Designing a nanobody against TusB

The target is the sulfurtransferase complex subunit TusB from an unclassified Oleiphilus: MSTLHSINLPPSSKSDWETLINGLNDTDDVILIEDACYATTDLSLVNRILERIPHIYTLESDTLSRGLEPPLNKQVILCNYEMFVQLSCEHTKVISWTR

The starting nanobody, numbered sequentially along its chain: QVQLQESGGGLVQAGGSLRLSCAASGTNSRRYPMGWYRQAPGKEREFVAAILPVGFTKYADSVKGRFTISRDNAKNTVYLQMNSLKPEDTAVYYCAVLRGFGPDADDALYWGQGTQVTVSS

This is the structural model for those sequences.
Amino acid sequence: MSTLHSINLPPSSKSDWETLINGLNDTDDVILIEDACYATTDLSLVNRILERIPHIYTLESDTLSRGLEPPLNKQVILCNYEMFVQLSCEHTKVISWTR
Amino acid sequence: QVQLQESGGGLVQAGGSLRLSCAASGTNSRRYPMGWYRQAPGKEREFVAAILPVGFTKYADSVKGRFTISRDNAKNTVYLQMNSLKPEDTAVYYCAVLRGFGPDADDALYWGQGTQVTVSS
Repeated sequence: MSTLHSINLPPSSKSDWETLINGLNDTDDVILIEDACYATTDLSLVNRILERIPHIYTLESDTLSRGLEPPLNKQVILCNYEMFVQLSCEHTKVISWTR
Repeated sequence: QVQLQESGGGLVQAGGSLRLSCAASGTNSRRYPMGWYRQAPGKEREFVAAILPVGFTKYADSVKGRFTISRDNAKNTVYLQMNSLKPEDTAVYYCAVLRGFGPDADDALYWGQGTQVTVSS
């Protein structure tokens, strides 16, 4: 059983991010969308996630539209919408972290 | 503790095809990208292709359209289908388990021992 975690909450939503990170299983993936893409500039937050899982995906359109540069960490992967759909299909469930 | 075993190399005429295989043993390696690099004599090891566990691929410009990387996560095996081979493709081909999505070889966690591919004109 594996979960794709989709999050649109900014890093300032600390309680939600903490809950997400503490609940990660090593078979899970995380995709950052909308304001969650700002997390790619928070090295501490990125490193905490990467201690649990090997990669973080960030939606390219949301990243670029916010003026964010491509991530320097090779384990943070720019993801187009086709990749997002494929990620969703390859996990047994998707959890959306919103609001 | 991860072991990588390449196979499928050999001698082939220009324009021909080969299929390389790399079987990985070890827990959790299926959660990492895998890739192929190659090294011709006297040259640096160069990126060929990489594939994520979820199937996304990346290729060096010199092989796009000719080579196809694929993986079977159940068998923990990665493949490289090489079509329209050219003499400049002659090299030792190395399988790798990667931390990232390439092309940086310094992020390789484990390397195979390599398989020779020779393309004659």

Every structure and binding outcome here comes from computation, not from experiment.

Trial 1. Problem: How does the starting binder respond to V to N at position 54 and F to Y at position 56 in CDR2, plus F to E at position 101 in CDR3? Solution: The set is predicted to be strongly deleterious, and no reliable complex emerges. Originally, V54 rests against target L87 and F56 against target M83 and Q86, while F101 has no lasting partner. Added polarity may suit that greasy patch poorly, but the replacements cannot be judged separately.

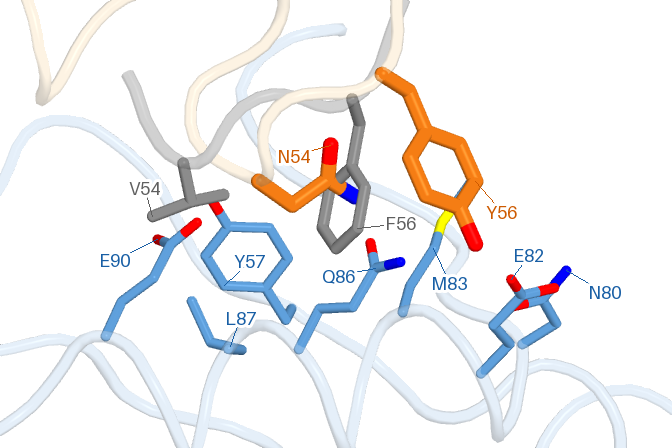
V to N at position 54 and F to Y at position 56 near target M83, Q86 and L87, with old side chains gray, new ones orange and target residues blue. In every panel, a dashed line is a polar contact in that particular model; the description keeps to bonds found in a majority of the models.

Trial 2. Problem: What about L to K at position 52 in CDR2, with F to Y at both positions 56 and 101? Solution: This variant comes out far behind in the prediction, again without a trustworthy pose. Binder L52 grazes target Y57 and I77, where a charged lysine could be hard to accommodate. Both trials so far also share Y56, so the cause stays open.

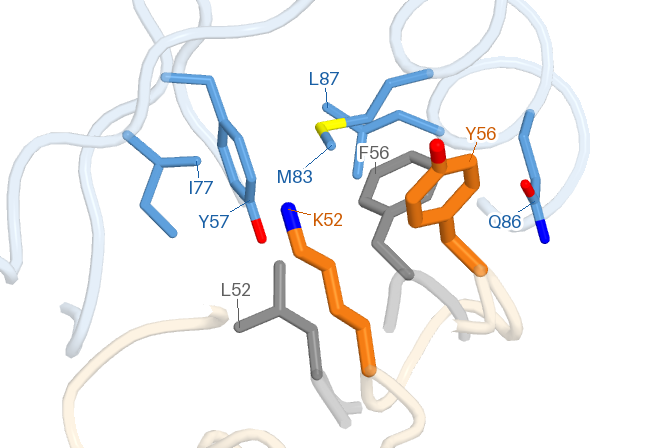
L to K at position 52 and F to Y at position 56 near target Y57, I77 and M83.

Trial 3. Problem: What does G to S at position 102 in CDR3 do alone? Solution: It is predicted to be highly beneficial, and the variant becomes the incumbent. G102 has no regular partner, and S102 only brushes target K74. Elsewhere, binder L52 gains target M83, R99 gains K74 and F101 gains I77, although F56 loses Q86. Serine is less flexible than glycine and may steady the loop, positioning its neighbors better.

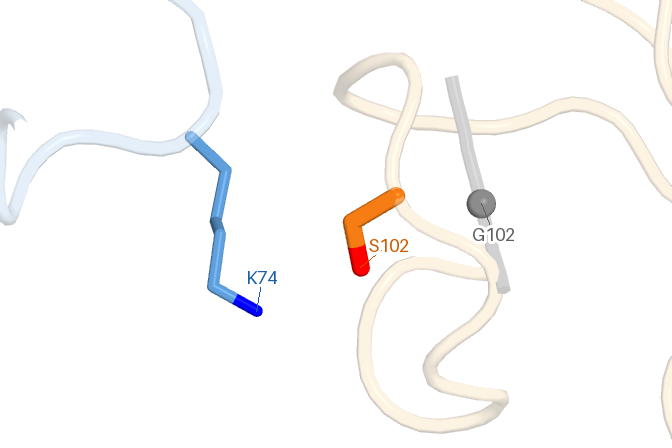
G to S at position 102 beside target K74, with the old binder superimposed on the new pose.

Trial 4. Problem: How does the incumbent take L to I at position 52, plus R to K at position 99 and G to T at position 100 in CDR3? Solution: A much weaker binder is expected. Binder R99 has a backbone hydrogen bond to target H55 and lies against K74 and Q75, whereas K99 only skims H55 and Q75. Binder I52 trades target M83 for Y57, and T100 leans more firmly on target K74. Keeping the charge at 99 may not make up for arginine's reach.

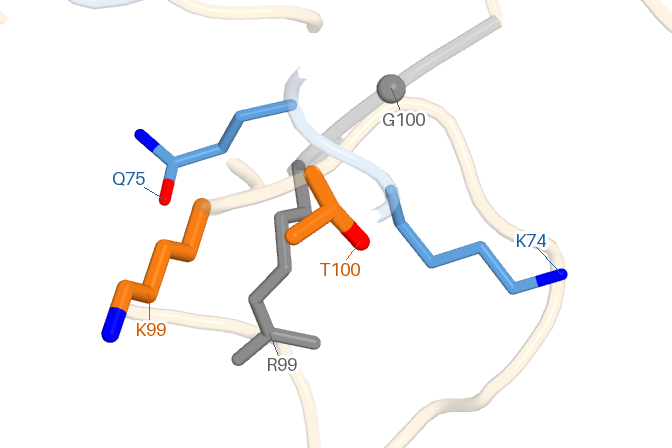
R to K at position 99 and G to T at position 100 near target K74 and Q75.

Trial 5. Problem: What follows from P to V at position 33 in CDR1, V to I at position 54 and F to Y at position 101? Solution: The combination is computed to be favorable and takes over as incumbent. Binder V33 keeps contact with target H55 and adds a backbone hydrogen bond, plausibly through the amide hydrogen that proline lacks. Binder I54 touches target M83 and L87, giving up E90 and a backbone bond to Q86, while Y101 loses target I77 and M83. No single replacement can claim the gain.

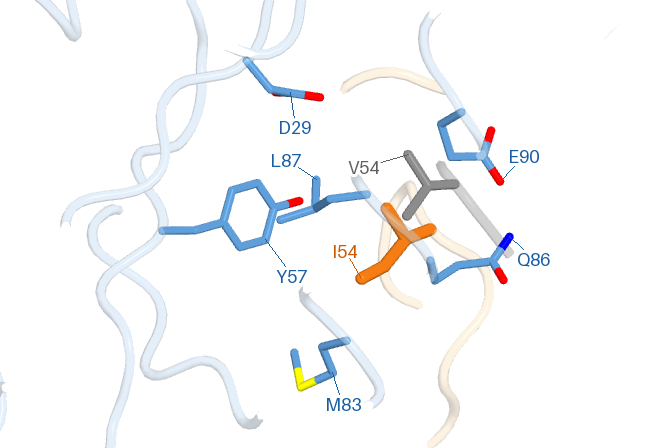
V to I at position 54 among target M83, Q86, L87 and E90.

Trial 6. Problem: What about Y to I at position 32 in CDR1, with L to V at position 98 and G to Y at position 100 in CDR3? Solution: The prediction puts this variant far behind, with no dependable pose. In the incumbent, Y32 sits against target P54, while L98 and G100 lightly touch target H55 and K74, respectively. A tyrosine replacing glycine might crowd or reshape the loop.

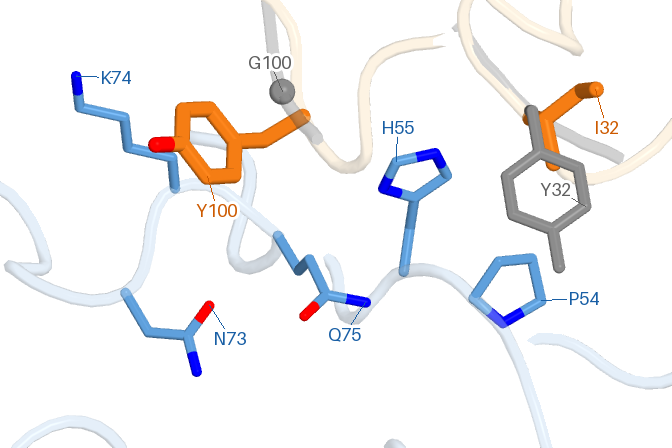
Y to I at position 32 and G to Y at position 100 near target P54, H55 and K74, overlaid on the earlier design's pose.

Trial 7. Problem: What happens with V to Q at position 33, I to K at position 54 and, in CDR3, D to Q at position 107? Solution: These replacements are computed to be very unfavorable, and the complex cannot be placed reliably. They remove the nonpolar side chains facing target H55, M83 and L87, along with the charge behind binder D107's salt bridge to target K74. Any of these could matter.

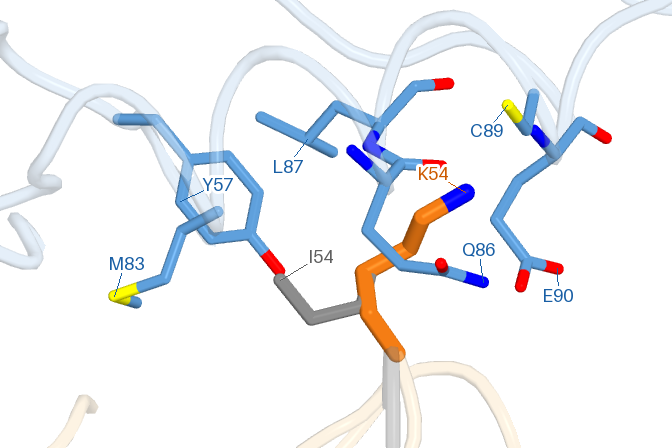
I to K at position 54 near target M83, L87 and E90, overlaid on the earlier design's pose.

Trial 8. Problem: How do V to Y at position 33, P to W at position 53 in CDR2 and I to Y at position 54 fare? Solution: Binding is expected to be far weaker, and no convincing pose appears. Binder V33 and I54 already meet the target, and P53 just reaches target H55 and Y57. Large rings at all these sites may simply not fit.

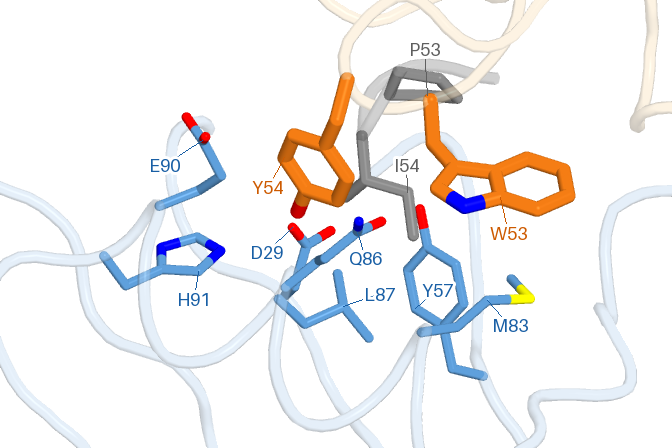
P to W at position 53 and I to Y at position 54 near target Y57, M83 and L87.

Trial 9. Problem: What is the effect of D to N at position 104 in CDR3? Solution: It is predicted to be neutral, so the incumbent stays. Binder D104 forms a salt bridge with target K74, while uncharged N104 has no persistent contact. That bridge seems to contribute little, as is common for ion pairs exposed to water.

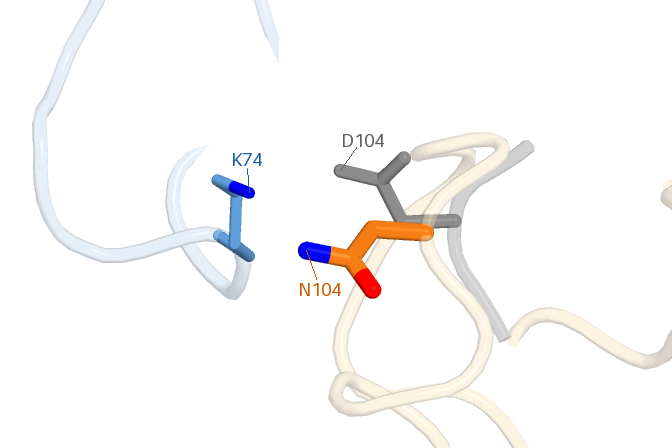
D to N at position 104 near target K74.

Trial 10. Problem: And S to E at position 102? Solution: The prediction is essentially unchanged, and the replacement is not kept. Binder S102 grazes target K74, and E102 finds no stable partner despite that nearby positive charge. Glutamate doing about as well as serine fits the idea that losing glycine is what helps in trial 3.

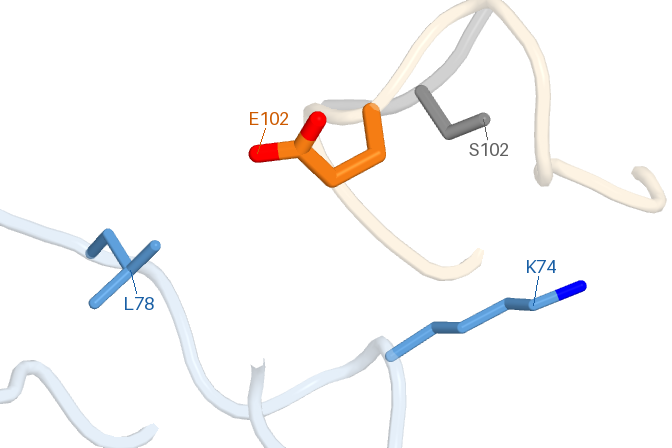
S to E at position 102 near target K74 and L78.

Trial 11. Problem: What comes of T to A at position 57 in CDR2? Solution: The variant comes out ahead in the prediction and is the new incumbent. Neither side chain holds a contact with the target, yet binder L52 regains target M83, and I54 adds target Q86 and E90. The effect is presumably indirect, perhaps a small shift in how CDR2 settles.

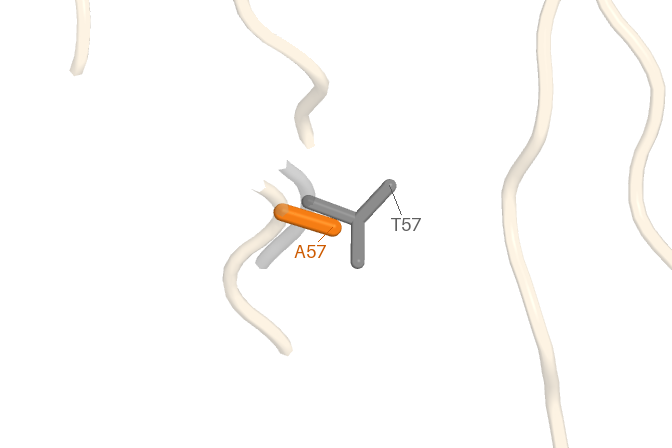
T to A at position 57, with no target residue close enough to draw.

Trial 12. Problem: What about Y to R at position 32, with L to I at position 98 and P to E at position 103 in CDR3? Solution: A stronger binder is expected, and all three replacements carry forward. Binder R32 retains tyrosine's contact with target P54, while I98 and E103 have no consistent partners. Binder P53 settles against target H55, S102 against K74, and Y101 forms a backbone-to-backbone hydrogen bond with target K74. Meanwhile, binder V33 loses its hydrogen bond, L52 loses target M83 and I54 loses Q86. CDR3 may sit better, though no replacement is isolated.

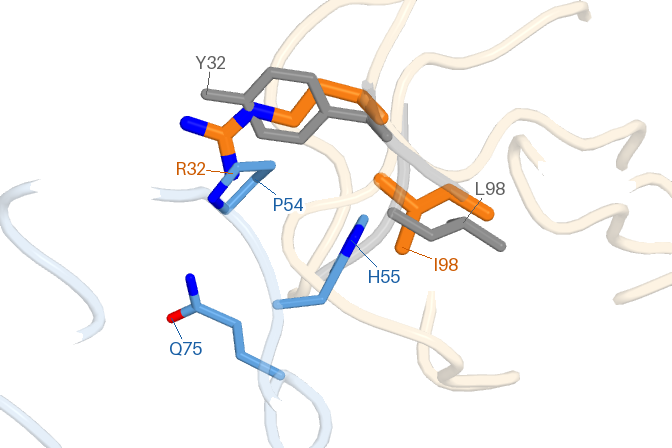
Y to R at position 32 and L to I at position 98 near target P54, H55 and Q75.

Trial 13. Problem: How do V to D at position 33, I to L at position 54 and R to N at position 99 compare? Solution: Together they are predicted to be severely deleterious. Binder D33 and N99 add hydrogen bonds to their predecessors' partners, target H55 and Q75, while L54 exchanges target M83 for Y57 and Q86. The contacts do not clearly explain the drop, though stripping water from polar groups can cost more than new bonds repay.

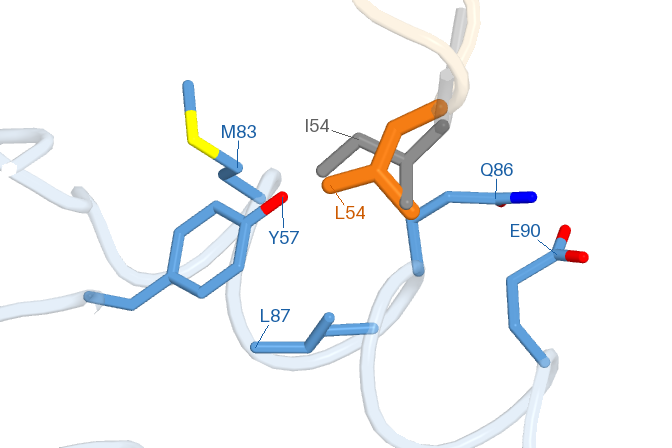
I to L at position 54 among target Y57, M83, Q86 and L87.

Trial 14. Problem: What results from L to T at position 52, R to T at position 99 and S to R at position 102? Solution: The variant falls far behind in the prediction. The shorter binder T52 loses target I77, and T99 keeps only a faint touch on Q75 and nearby residues. Binder R102 bonds to the backbone of target P71 and D107 pairs with target K74, but Y101's backbone bond disappears. The new polar links apparently cannot offset these losses.

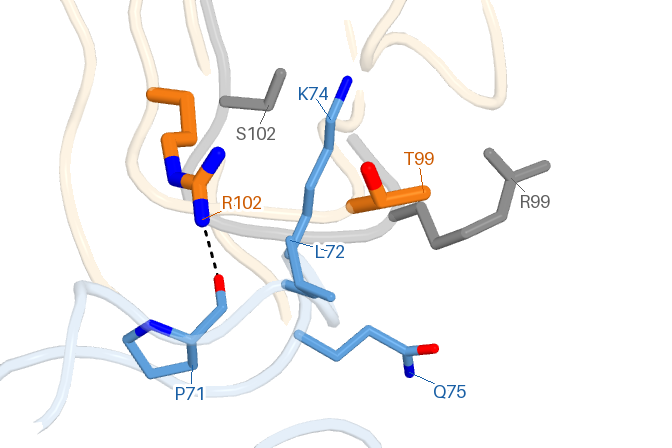
R to T at position 99 and S to R at position 102 near target P71, K74 and Q75.

Trial 15. Problem: What about R to I at position 32, I to Q at position 54 and F to W at position 56? Solution: The result is computed to be strongly unfavorable. Binder I32 loses target P54, and binder P53 slips off target H55. Binder Q54 hydrogen-bonds to target Y57 and Q86 but leaves M83, while W56 keeps target E82 and M83 and bonds to Q86. Close nonpolar fit may matter more here than hydrogen bonding.

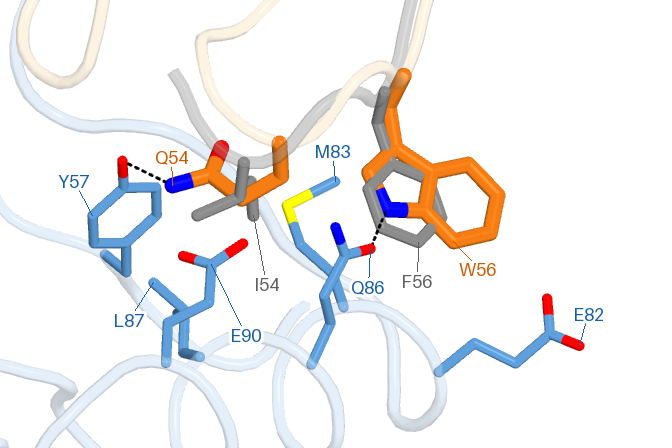
I to Q at position 54 and F to W at position 56 near target Y57, M83 and Q86.

Trial 16. Problem: How does the incumbent handle F to S at position 56, R to H at position 99 and S to R at position 102? Solution: Predicted binding is much weaker. Binder S56 hydrogen-bonds to target Q86 but gives up the ring's coverage of E82 and M83, a likely cost. Binder H99 bonds to target Q75, and R102 stays against K74. Binder D104 and D107 gain salt bridges to target K74, while Y101's backbone bond and P53's contact vanish.

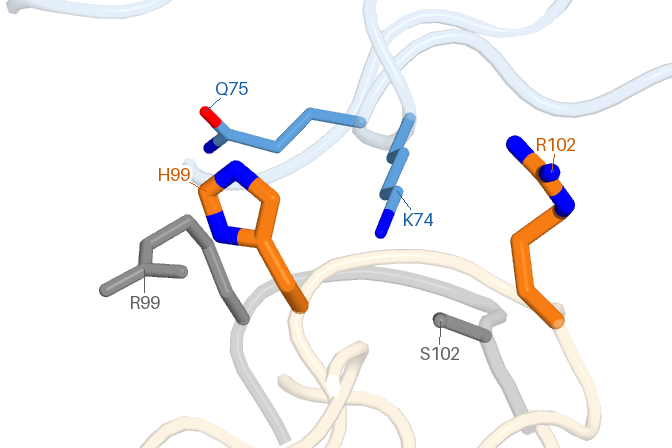
R to H at position 99 and S to R at position 102 near target K74 and Q75.

Trial 17. Problem: What does R to Y at position 31 in CDR1 do? Solution: This lone replacement is predicted to be highly deleterious. Binder R31 hydrogen-bonds to the backbones of target D26 and D28, forms a salt bridge with D29, and lies against T27 and P54. Y31 keeps only target T27, and binder R32 also loses target P54. This acidic stretch appears to need arginine's charge and hydrogen-bond donors.

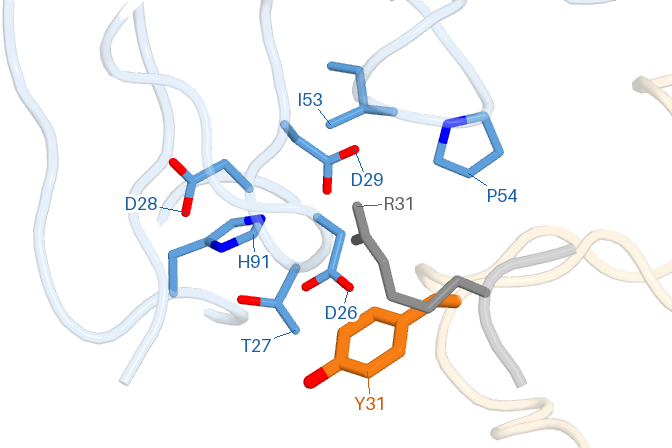
R to Y at position 31 near target D26, T27, D28, D29 and P54.

Trial 18. Problem: What happens with L to Y at position 52, R to K at position 99 and S to G at position 102? Solution: The variant is expected to be a far weaker binder. Binder Y52 keeps target I77, K99 trades target Q75 for a backbone bond to H55, and G102 loosens its hold on target K74. New contacts, including a salt bridge from binder R30 to target E90, do not rescue it. Restoring glycine may undo the benefit seen in trial 3.

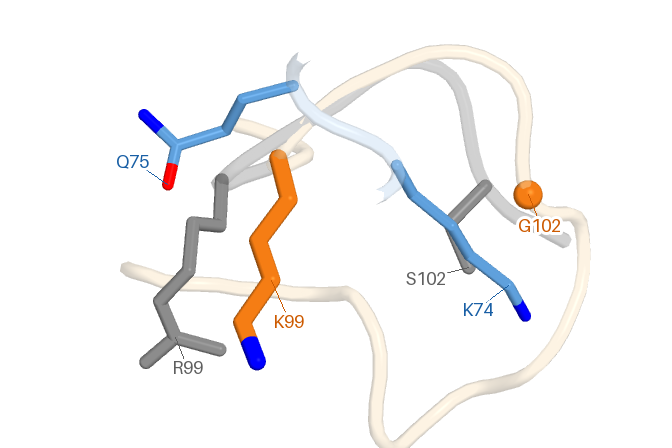
R to K at position 99 and S to G at position 102 near target K74 and Q75.

The best design is the incumbent from trial 12, carrying the replacements of trials 3, 5, 11 and 12. It is predicted to bind far better than the start, with a confidently modelled interface.

Its sequence: QVQLQESGGGLVQAGGSLRLSCAASGTNSRRRVMGWYRQAPGKEREFVAAILPIGFAKYADSVKGRFTISRDNAKNTVYLQMNSLKPEDTAVYYCAVIRGYSEDADDALYWGQGTQVTVSS

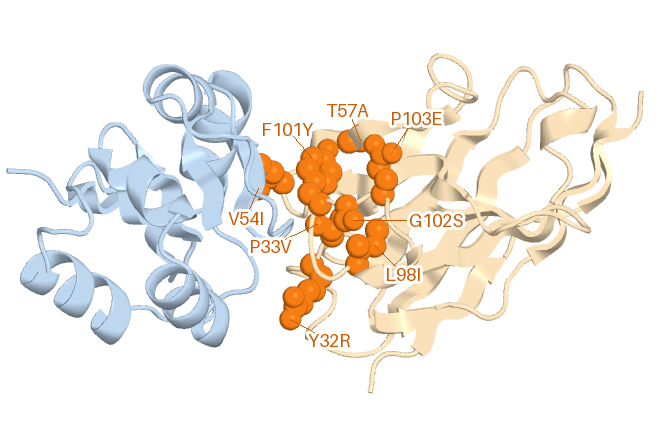
The final complex, with the target pale blue, the binder pale orange and side chains that differ from the start as orange spheres.

The predictions favor an arginine at binder position 31, facing the target's acidic stretch from D26 to D29, with R32 against target P54 and compact V33 and P53 against target H55. In CDR2 they favor nonpolar side chains: L52 on target I77, I54 on target M83, L87 and E90, and F56 on target E82, M83 and Q86, with a small alanine at 57. In CDR3 they favor R99 on target Q75, Y101 lying on target I77 and bonded to the backbone of K74, and a residue other than glycine at 102.

They argue against tyrosine at 31 and glycine at 102. Polar or bulkier side chains at 52, 54 and 56, and any substitute tried for R99, also look risky, although that evidence comes only from combined replacements. Extra hydrogen bonds or salt bridges to target K74 are no substitute, in these models, for a snug fit.